# Fitting a minibinder to the ribonuclease P protein

A phenylalanine on one of the target's helices is the landmark of this site, with hydrophobic strand residues and several arginines and lysines around it. The target is the protein component of ribonuclease P from Gammaproteobacteria, and the binder is a 70-residue minibinder. All structures and binding effects here come from computational prediction, not from laboratory measurement.

Target: MKQAFGKSLRLLCSRDFQTVFDDAPFRASHQLFLILSRPNQLPHPRLGLVIAKKHVSLAVQRNRIKRLVREQFRLQQQELAGLDVIVLSRKGVADLENAEFVAQFRQQLQRILKKARQREASSNADTAQTTARQA

Starting design: SLKAIIDELMDEHTIFDAYTTWLEAEGKKNGIKDERFKEAIRIMFSAAKKMLDFIDELSKPNNILEELLN

The two are predicted to dock like this:
């Protein structure tokens, strides 16, 4: 549990950020934030955050939103395994109180997980079909 | 639908905006340097937002067209 949210759960390399910005097949859009995600082929998830000063002018509020996202990400890290995730702010995100933000963020994360599971199921079906043809 | 296309454009604007914010924080200010290009992109997304707001206004009772005719 000492590494529930440490360096291994952070999207540290600028190349990996760039990759998600360039190609994010799983997206969950909300009026106050956007979630981008893609497979990472690791046994754990990674989180990147872009909480812009032009959307959230007060540093204490930017840190509040970051903290809430990191906590939810840590709590769901087993389900999120294999995904790189970037959370993007929009104007007004800081107007949500903690409980409401958490509820809506969890909802959008579930949409990401659903899309990722559907893609994984399709990939497994393609593999089984290829194996059957070779037999 | 036109609304779905505009919503997708607003998502792309969010991604572009976050990407430029991230590049500046990484010290890579040369990524998107042409301020006229950045302004043109901002204007395009602002126009898309205004079109969405206009479509929404037309969906209301007593819209702008009805007010002008009365």
């Amino acid at each position: 549990m000492k590494q529930a949210f440490g360096k291994s759960l952070r999207l540290l390399c600028s190349r990996d950020f760039q990759t998600v910005f360039d190609d994010a097949p799983f997206r969950a859009s909300h009026q106050l934030f956007l979630i981008l995600s893609r497979p990472n082929q690791l046994p754990h998830p990674r989180l990147g955050l872009v909480i812009a000063k032009k959307h959230v002018s007060l540093a204490v509020q930017r840190n509040r939103i970051k903290r809430l996202v990191r906590e939810q990400f840590r709590l769901q890290q087993q389900e999120l395994a294999g995904l790189d995730v970037i959370v993007l702010s929009r104007k007004g995100v800081a107007d949500l109180e903690n409980a409401e933000f958490v509820a809506q963020f969890r909802q959008q994360l579930q949409r990401i997980l659903k899309k990722a599971r559907q893609r994984e199921a399709s990939s497994n079906a393609d593999t089984a079909q290829t194996t059957a043809r070779q037999a | 639908s036109l609304k779905a296309i505009i919503d997708e454009l607003m998502d792309e604007h969010t991604i572009f905006d976050a990407y430029t914010t991230w590049l500046e924080a990484e010290g890579k200010k040369n990524g998107i340097k042409d301020e006229r290009f950045k302004e043109a992109i901002r204007i395009m997304f602002s126009a898309a937002k205004k079109m969405l707001d206009f479509i929404d206004e037309l969906s209301k009772p007593n819209n702008i067209l009805e007010e002008l005719l009365n």

Mutations are always in the binder, which meets the target through its first helix.

## 1. Threonine 14 to phenylalanine

The threonine 14 to phenylalanine variant shows far poorer predicted binding than the start. Thr14 sits against target Leu34, Leu88 and Arg90, hydrogen bonding to the arginine. The variant has no reliable placement, perhaps because a ring cannot fit there.

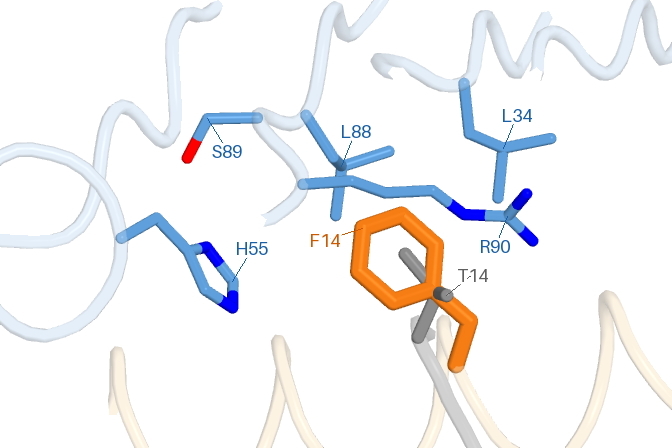
Threonine 14 to phenylalanine, with the old side chain gray, the new one orange and target residues, including Leu34, Leu88 and Arg90, blue. Throughout, dashed lines are the polar contacts of just the one model drawn; the text counts only contacts that most of the models share.

## 2. Aspartate 11 to tryptophan, alanine 18 to leucine

Modeling suggests that, with both mutations, the binder loses much of its affinity. Asp11 bonds to target Ser29 and Arg90, while Ala18 nestles against target Phe21, Val50 and Leu88. No convincing complex forms, and either larger residue could be responsible.

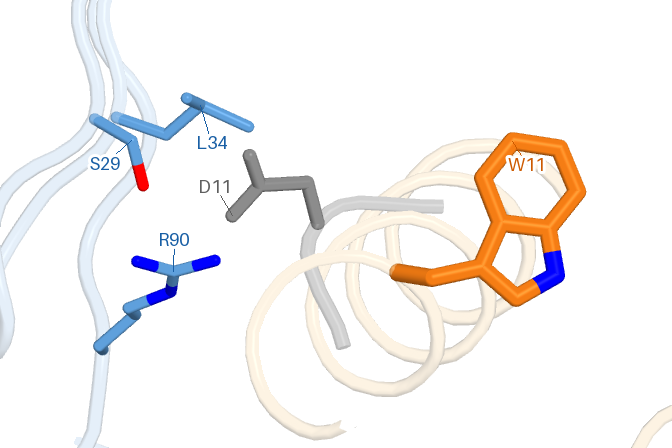
Aspartate 11 to tryptophan, overlaid on the earlier pose, near target Ser29, Leu34 and Arg90.

## 3. Tyrosine 19 and tryptophan 22 to leucine

Here's my read on these two leucines: a large predicted loss in affinity. Tyr19 contacts target Gln18 and Phe21, and Trp22 covers target Ser14, Phe17 and Phe21. Docking becomes uncertain, suggesting that at least one ring is needed.

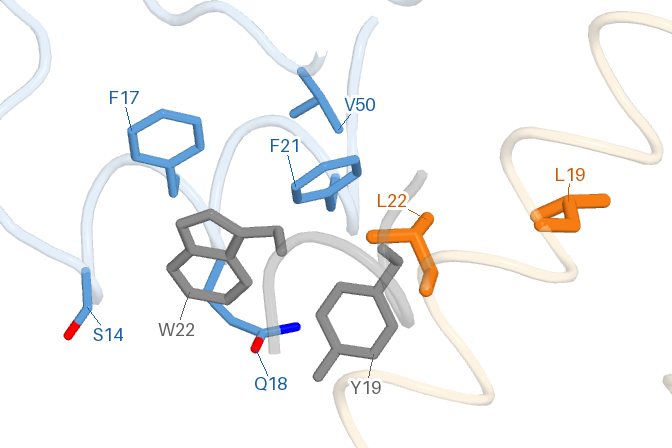
Tyrosine 19 and tryptophan 22 to leucine, overlaid on the earlier pose, near target Phe17, Gln18 and Phe21.

## 4. Aspartate 11 to alanine

With aspartate 11 to alanine, the binder is predicted to hold the target less firmly. Alanine only grazes target Leu34 and Arg90, and the cost probably lies in losing the Arg90 salt bridge and Ser29 hydrogen bond.

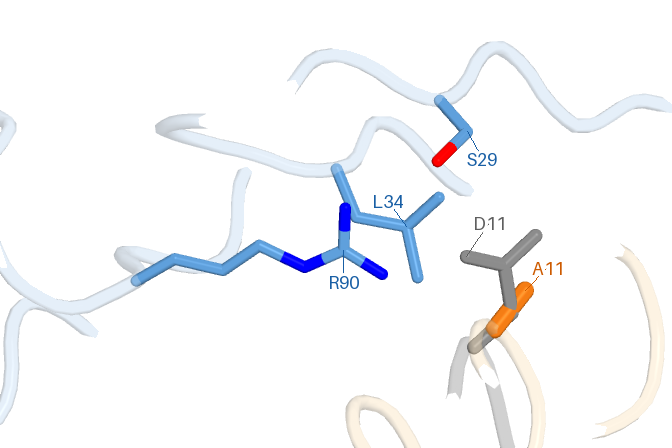
Aspartate 11 to alanine beside target Ser29, Leu34 and Arg90.

## 5. Alanine 18 to proline

The alanine 18 to proline variant shows much poorer computed binding. It finds no dependable position, plausibly because proline distorts the helix where it meets target Phe21, Val50 and Leu88.

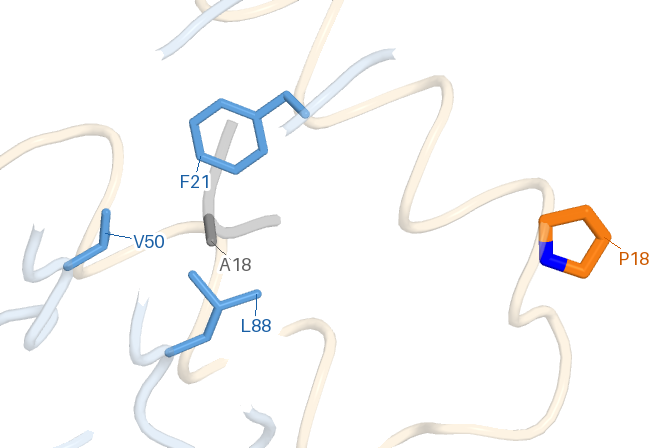
Alanine 18 to proline, overlaid on the earlier pose, near target Phe21, Val50 and Leu88.

## 6. Aspartate 11 to glutamate, glutamate 12 to lysine

Modeling suggests that this pair brings a large gain in affinity. The longer Glu11 still touches target Leu34 but trades bonds to Ser29 and Arg90 for a salt bridge to target Arg27, formerly the partner of binder Glu12. Lys12 makes no lasting contact, and binder Asp17 loses its hydrogen bond to target His55. Both mutations carry forward as the running best.

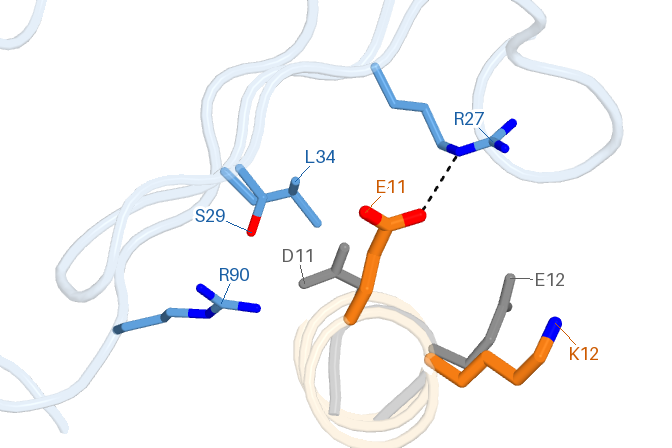
Aspartate 11 to glutamate and glutamate 12 to lysine, with target Arg27, Ser29, Leu34 and Arg90.

## 7. Lysine 12 to glutamate

My read on returning lysine 12 to glutamate is a large expected drop from the running best. Glu12 regains its salt bridge to target Arg27, so the contacts don't explain the loss.

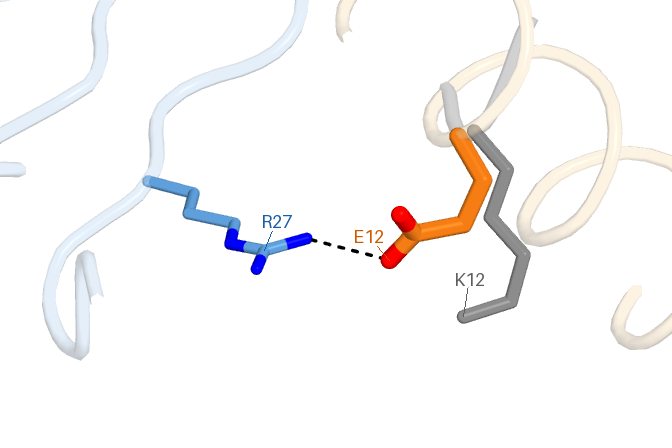
Lysine 12 to glutamate beside target Arg27.

## 8. Tyrosine 19 to aspartate, glutamate 26 to alanine

With these mutations, the modeled binder holds the target far less firmly. In the running best, Tyr19 and Glu26 hydrogen bond to target Gln18 and Ser14, respectively. The variant cannot be placed reliably, and either change could account for that.

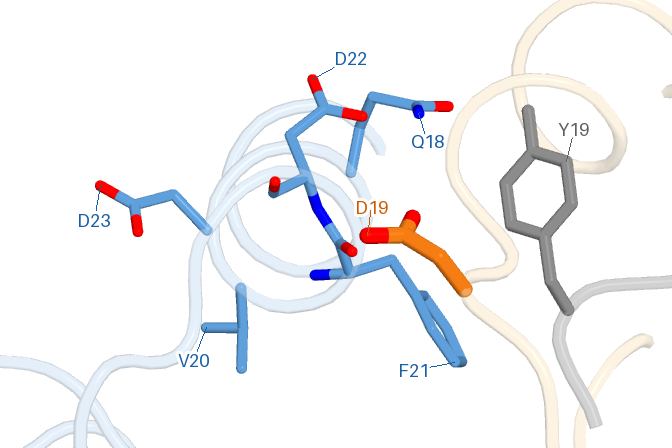
Tyrosine 19 to aspartate, overlaid on the earlier pose, near target Gln18, Phe21 and Asp22.

## 9. Methionine 10 to tyrosine, threonine 14 to glutamate

This double variant shows far poorer predicted binding. Met10 makes a backbone hydrogen bond with target Arg90, which binder Thr14 also engages. No trustworthy arrangement emerges. A charge against target Leu34 and Leu88 may be costly, though the tyrosine could contribute.

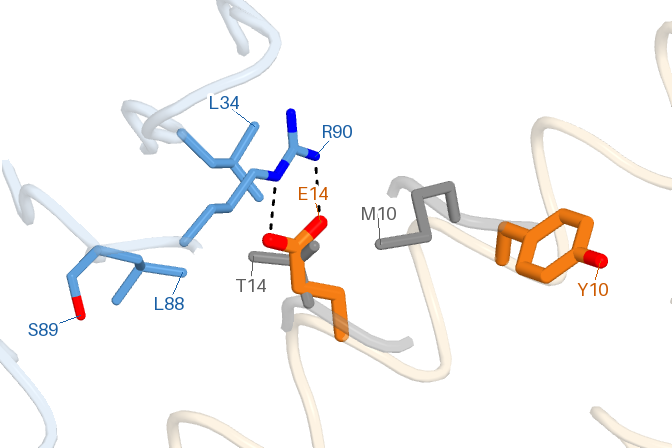
Methionine 10 to tyrosine and threonine 14 to glutamate, with target Leu34, Leu88 and Arg90.

## 10. Tyrosine 19 to leucine

Modeling suggests that, upon changing tyrosine 19 to leucine, affinity falls sharply. Leucine still touches target Phe21 but loses target Gln18, and new contacts between binder Asp17 and target His55 don't compensate. Tyrosine's reach and hydroxyl probably matter.

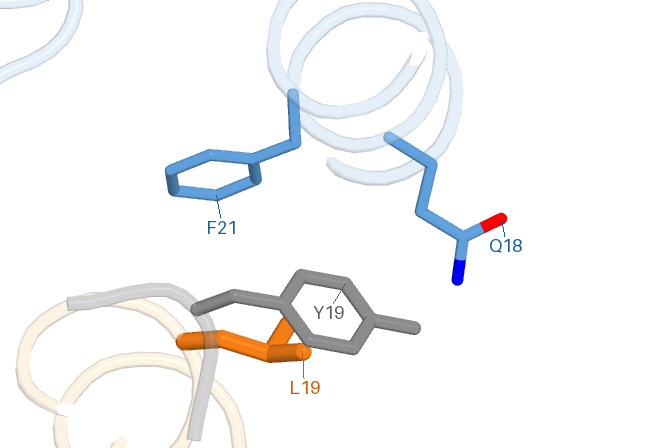
Tyrosine 19 to leucine beside target Gln18 and Phe21.

## 11. Phenylalanine 16 to leucine, phenylalanine 45 to arginine

Here's my read on this pair: probably no real difference in predicted affinity. Position 16 has no steady target contact either way, and Phe45, on the second helix, gives up only a brush with target Lys54. Binder Thr21 also slips off target Ala52. Neither mutation is kept.

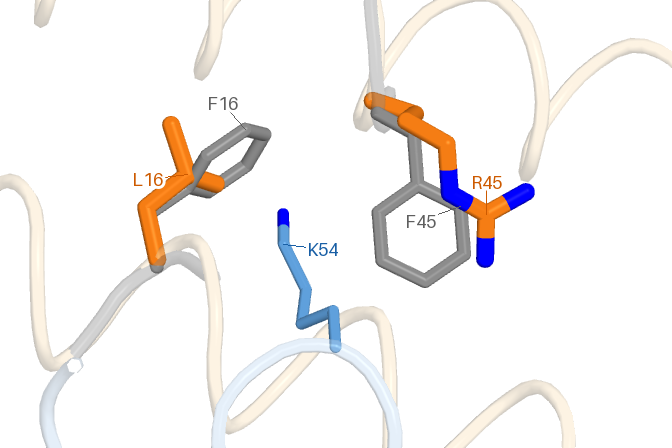
Phenylalanine 16 to leucine and phenylalanine 45 to arginine, with target Lys54.

## 12. Alanine 18 to leucine, glutamate 26 to isoleucine

With both changes, the binder is expected to hold far less firmly. Its placement is unresolved. Leucine may crowd target Phe21, Val50 and Leu88, but isoleucine also cannot replace Glu26's hydrogen bond to target Ser14.

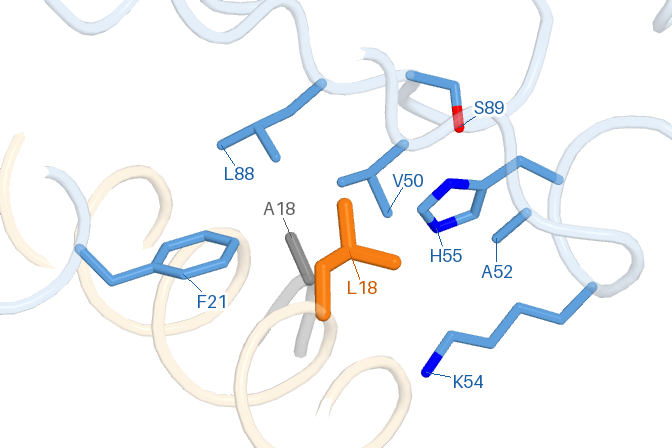
Alanine 18 to leucine among target residues including Phe21, Val50 and Leu88.

## 13. Glutamate 11 to aspartate

The glutamate 11 to aspartate variant shows much poorer modeled binding. Yet Asp11 bonds to target Arg27, Ser29 and Arg90, and binder Glu8 gains a bridge to Arg27, so the contacts offer no explanation. Together with design 7, this suggests that design 6 needs both its mutations.

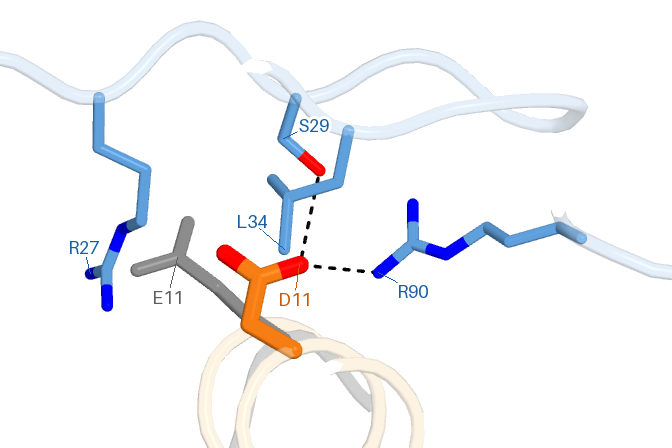
Glutamate 11 to aspartate beside target Arg27, Ser29, Leu34 and Arg90.

## 14. Alanine 18 to glycine

Modeling suggests that, upon changing alanine 18 to glycine, the binder gains affinity. Glycine only skims target Phe21, Val50 and Leu88, where alanine rests against them. Removing the methyl may let the helix settle more comfortably. Gly18 joins Glu11 and Lys12 in the running best.

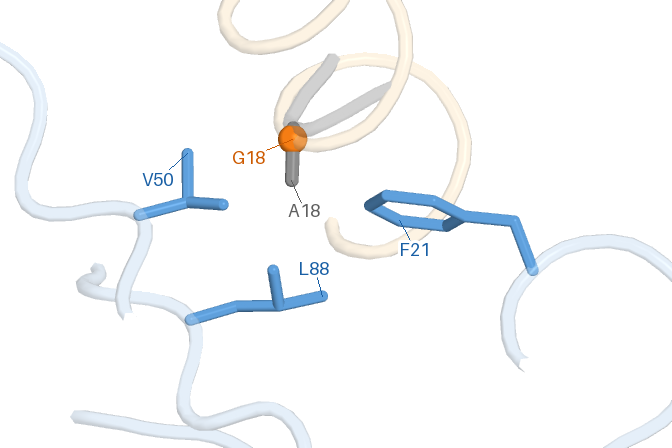
Alanine 18 to glycine facing target Phe21, Val50 and Leu88.

## 15. Tyrosine 19 to asparagine, threonine 21 to methionine

My read on these two is a large computed loss in affinity. Asn19 keeps target Phe21 but loses Gln18, echoing design 10. Met21 touches target Ala52 and Lys54 instead of Val50 and Ala52, and binder Met10 loses its bond to target Arg90. The two mutations' effects can't be separated.

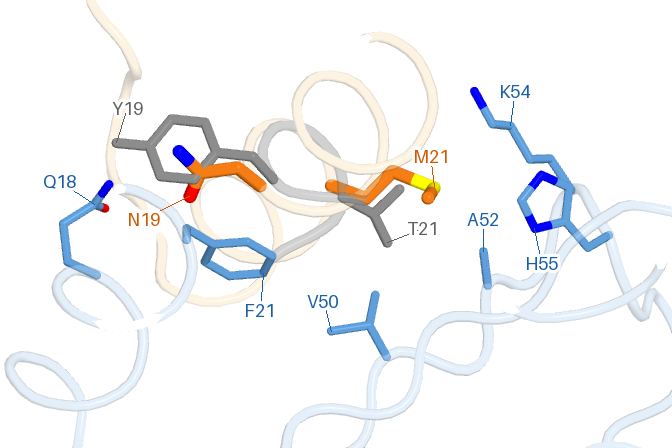
Tyrosine 19 to asparagine and threonine 21 to methionine, near target Gln18, Phe21, Val50, Ala52 and Lys54.

## 16. Lysine 12 to glutamate, serine 59 to threonine

With this pair, the binder is predicted to hold about as firmly. Glu12 again pairs with target Arg27, while position 59, on the second helix, makes no lasting contact. The contrast with design 7 could reflect Gly18 or Thr59. Neither mutation carries forward.

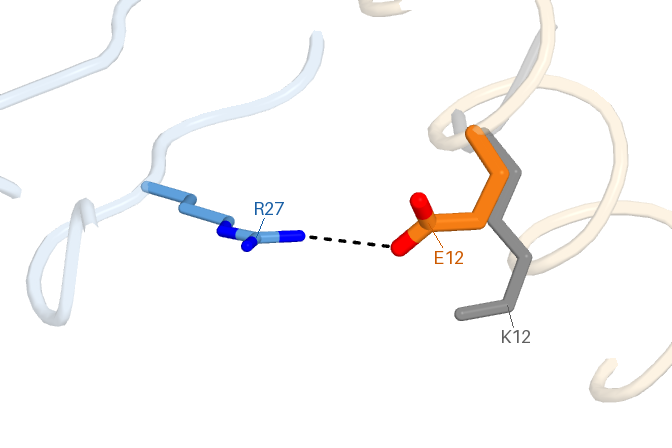
Lysine 12 to glutamate near target Arg27.

## 17. Glutamate 26 and phenylalanine 45 to leucine

The double leucine variant shows far poorer predicted binding. Leu26 loses the hydrogen bond to target Ser14, and Leu45 loses a faint touch on target Lys54. Since design 11 tolerates replacing Phe45, I suspect position 26, though it is never tested alone.

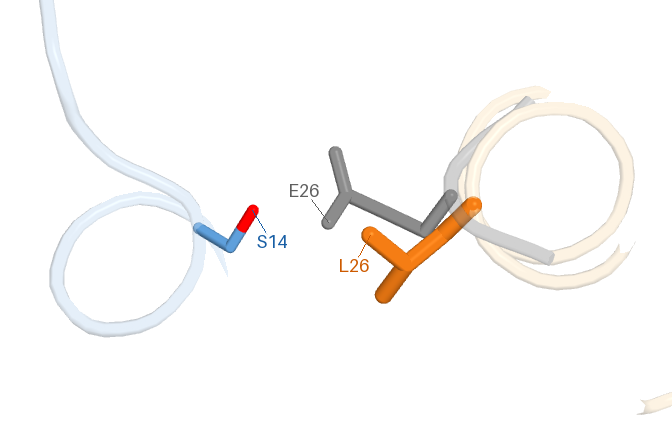
Glutamate 26 to leucine beside target Ser14.

## 18. Proline 61 to alanine

Modeling suggests that, upon changing proline 61 to alanine, the binder roughly retains its affinity. Neither residue in this loop engages the target, although binder Met10 loses its backbone bond to target Arg90. The running best stands.

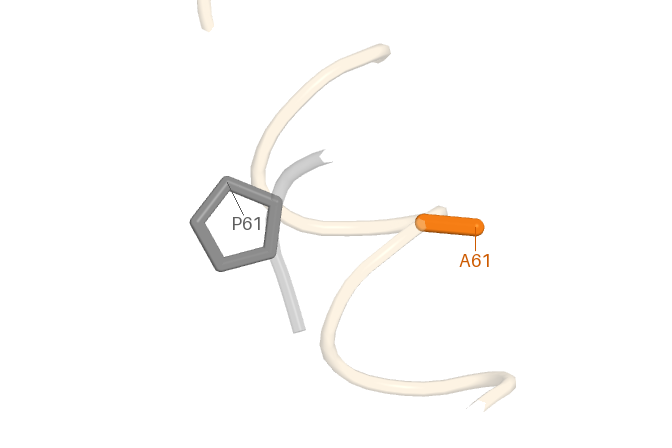
Proline 61 to alanine, with the old binder overlaid on the new pose and no target residue close enough to draw.

## What this target wants

The best design overall carries aspartate 11 to glutamate, glutamate 12 to lysine and alanine 18 to glycine. It has a confidently modeled interface and is predicted to bind far better than the start.

Final design: SLKAIIDELMEKHTIFDGYTTWLEAEGKKNGIKDERFKEAIRIMFSAAKKMLDFIDELSKPNNILEELLN

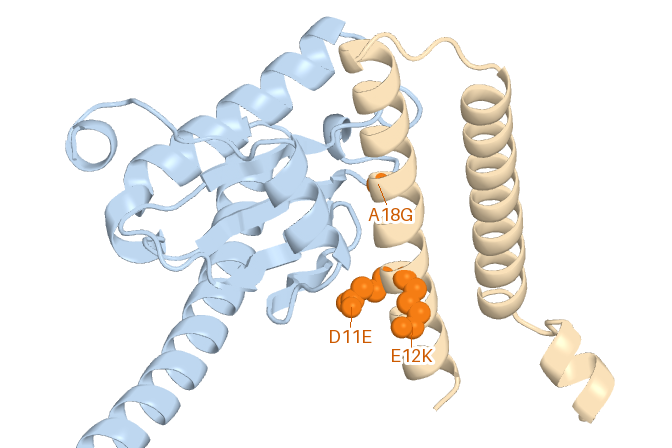
The final complex, with the target pale blue, the binder pale orange and side chains that differ from the start as orange spheres.

The predictions favor a helix with small residues at the center of its binding face: glycine at 18, opposite target Phe21, Val50 and Leu88, and threonine at 14, bonding to target Arg90. Binder Ile15 and Thr21 cover neighboring hydrophobic surface, while the aromatic Tyr19 and Trp22 lie against target Phe21, with the tyrosine also bonding to target Gln18.

Around that center, the favored design has acidic Glu11, Asp17 and Glu26 meeting target Arg27, Lys54 and Ser14, respectively, though Asp17, like Ile15, is never varied. Lysine is the safer choice at 12, with a benefit that depends on context.

The predictions argue against bulk at 14, proline and probably leucine at 18, and replacing Tyr19. They also caution against chasing salt bridges, since designs that add them can fare much worse.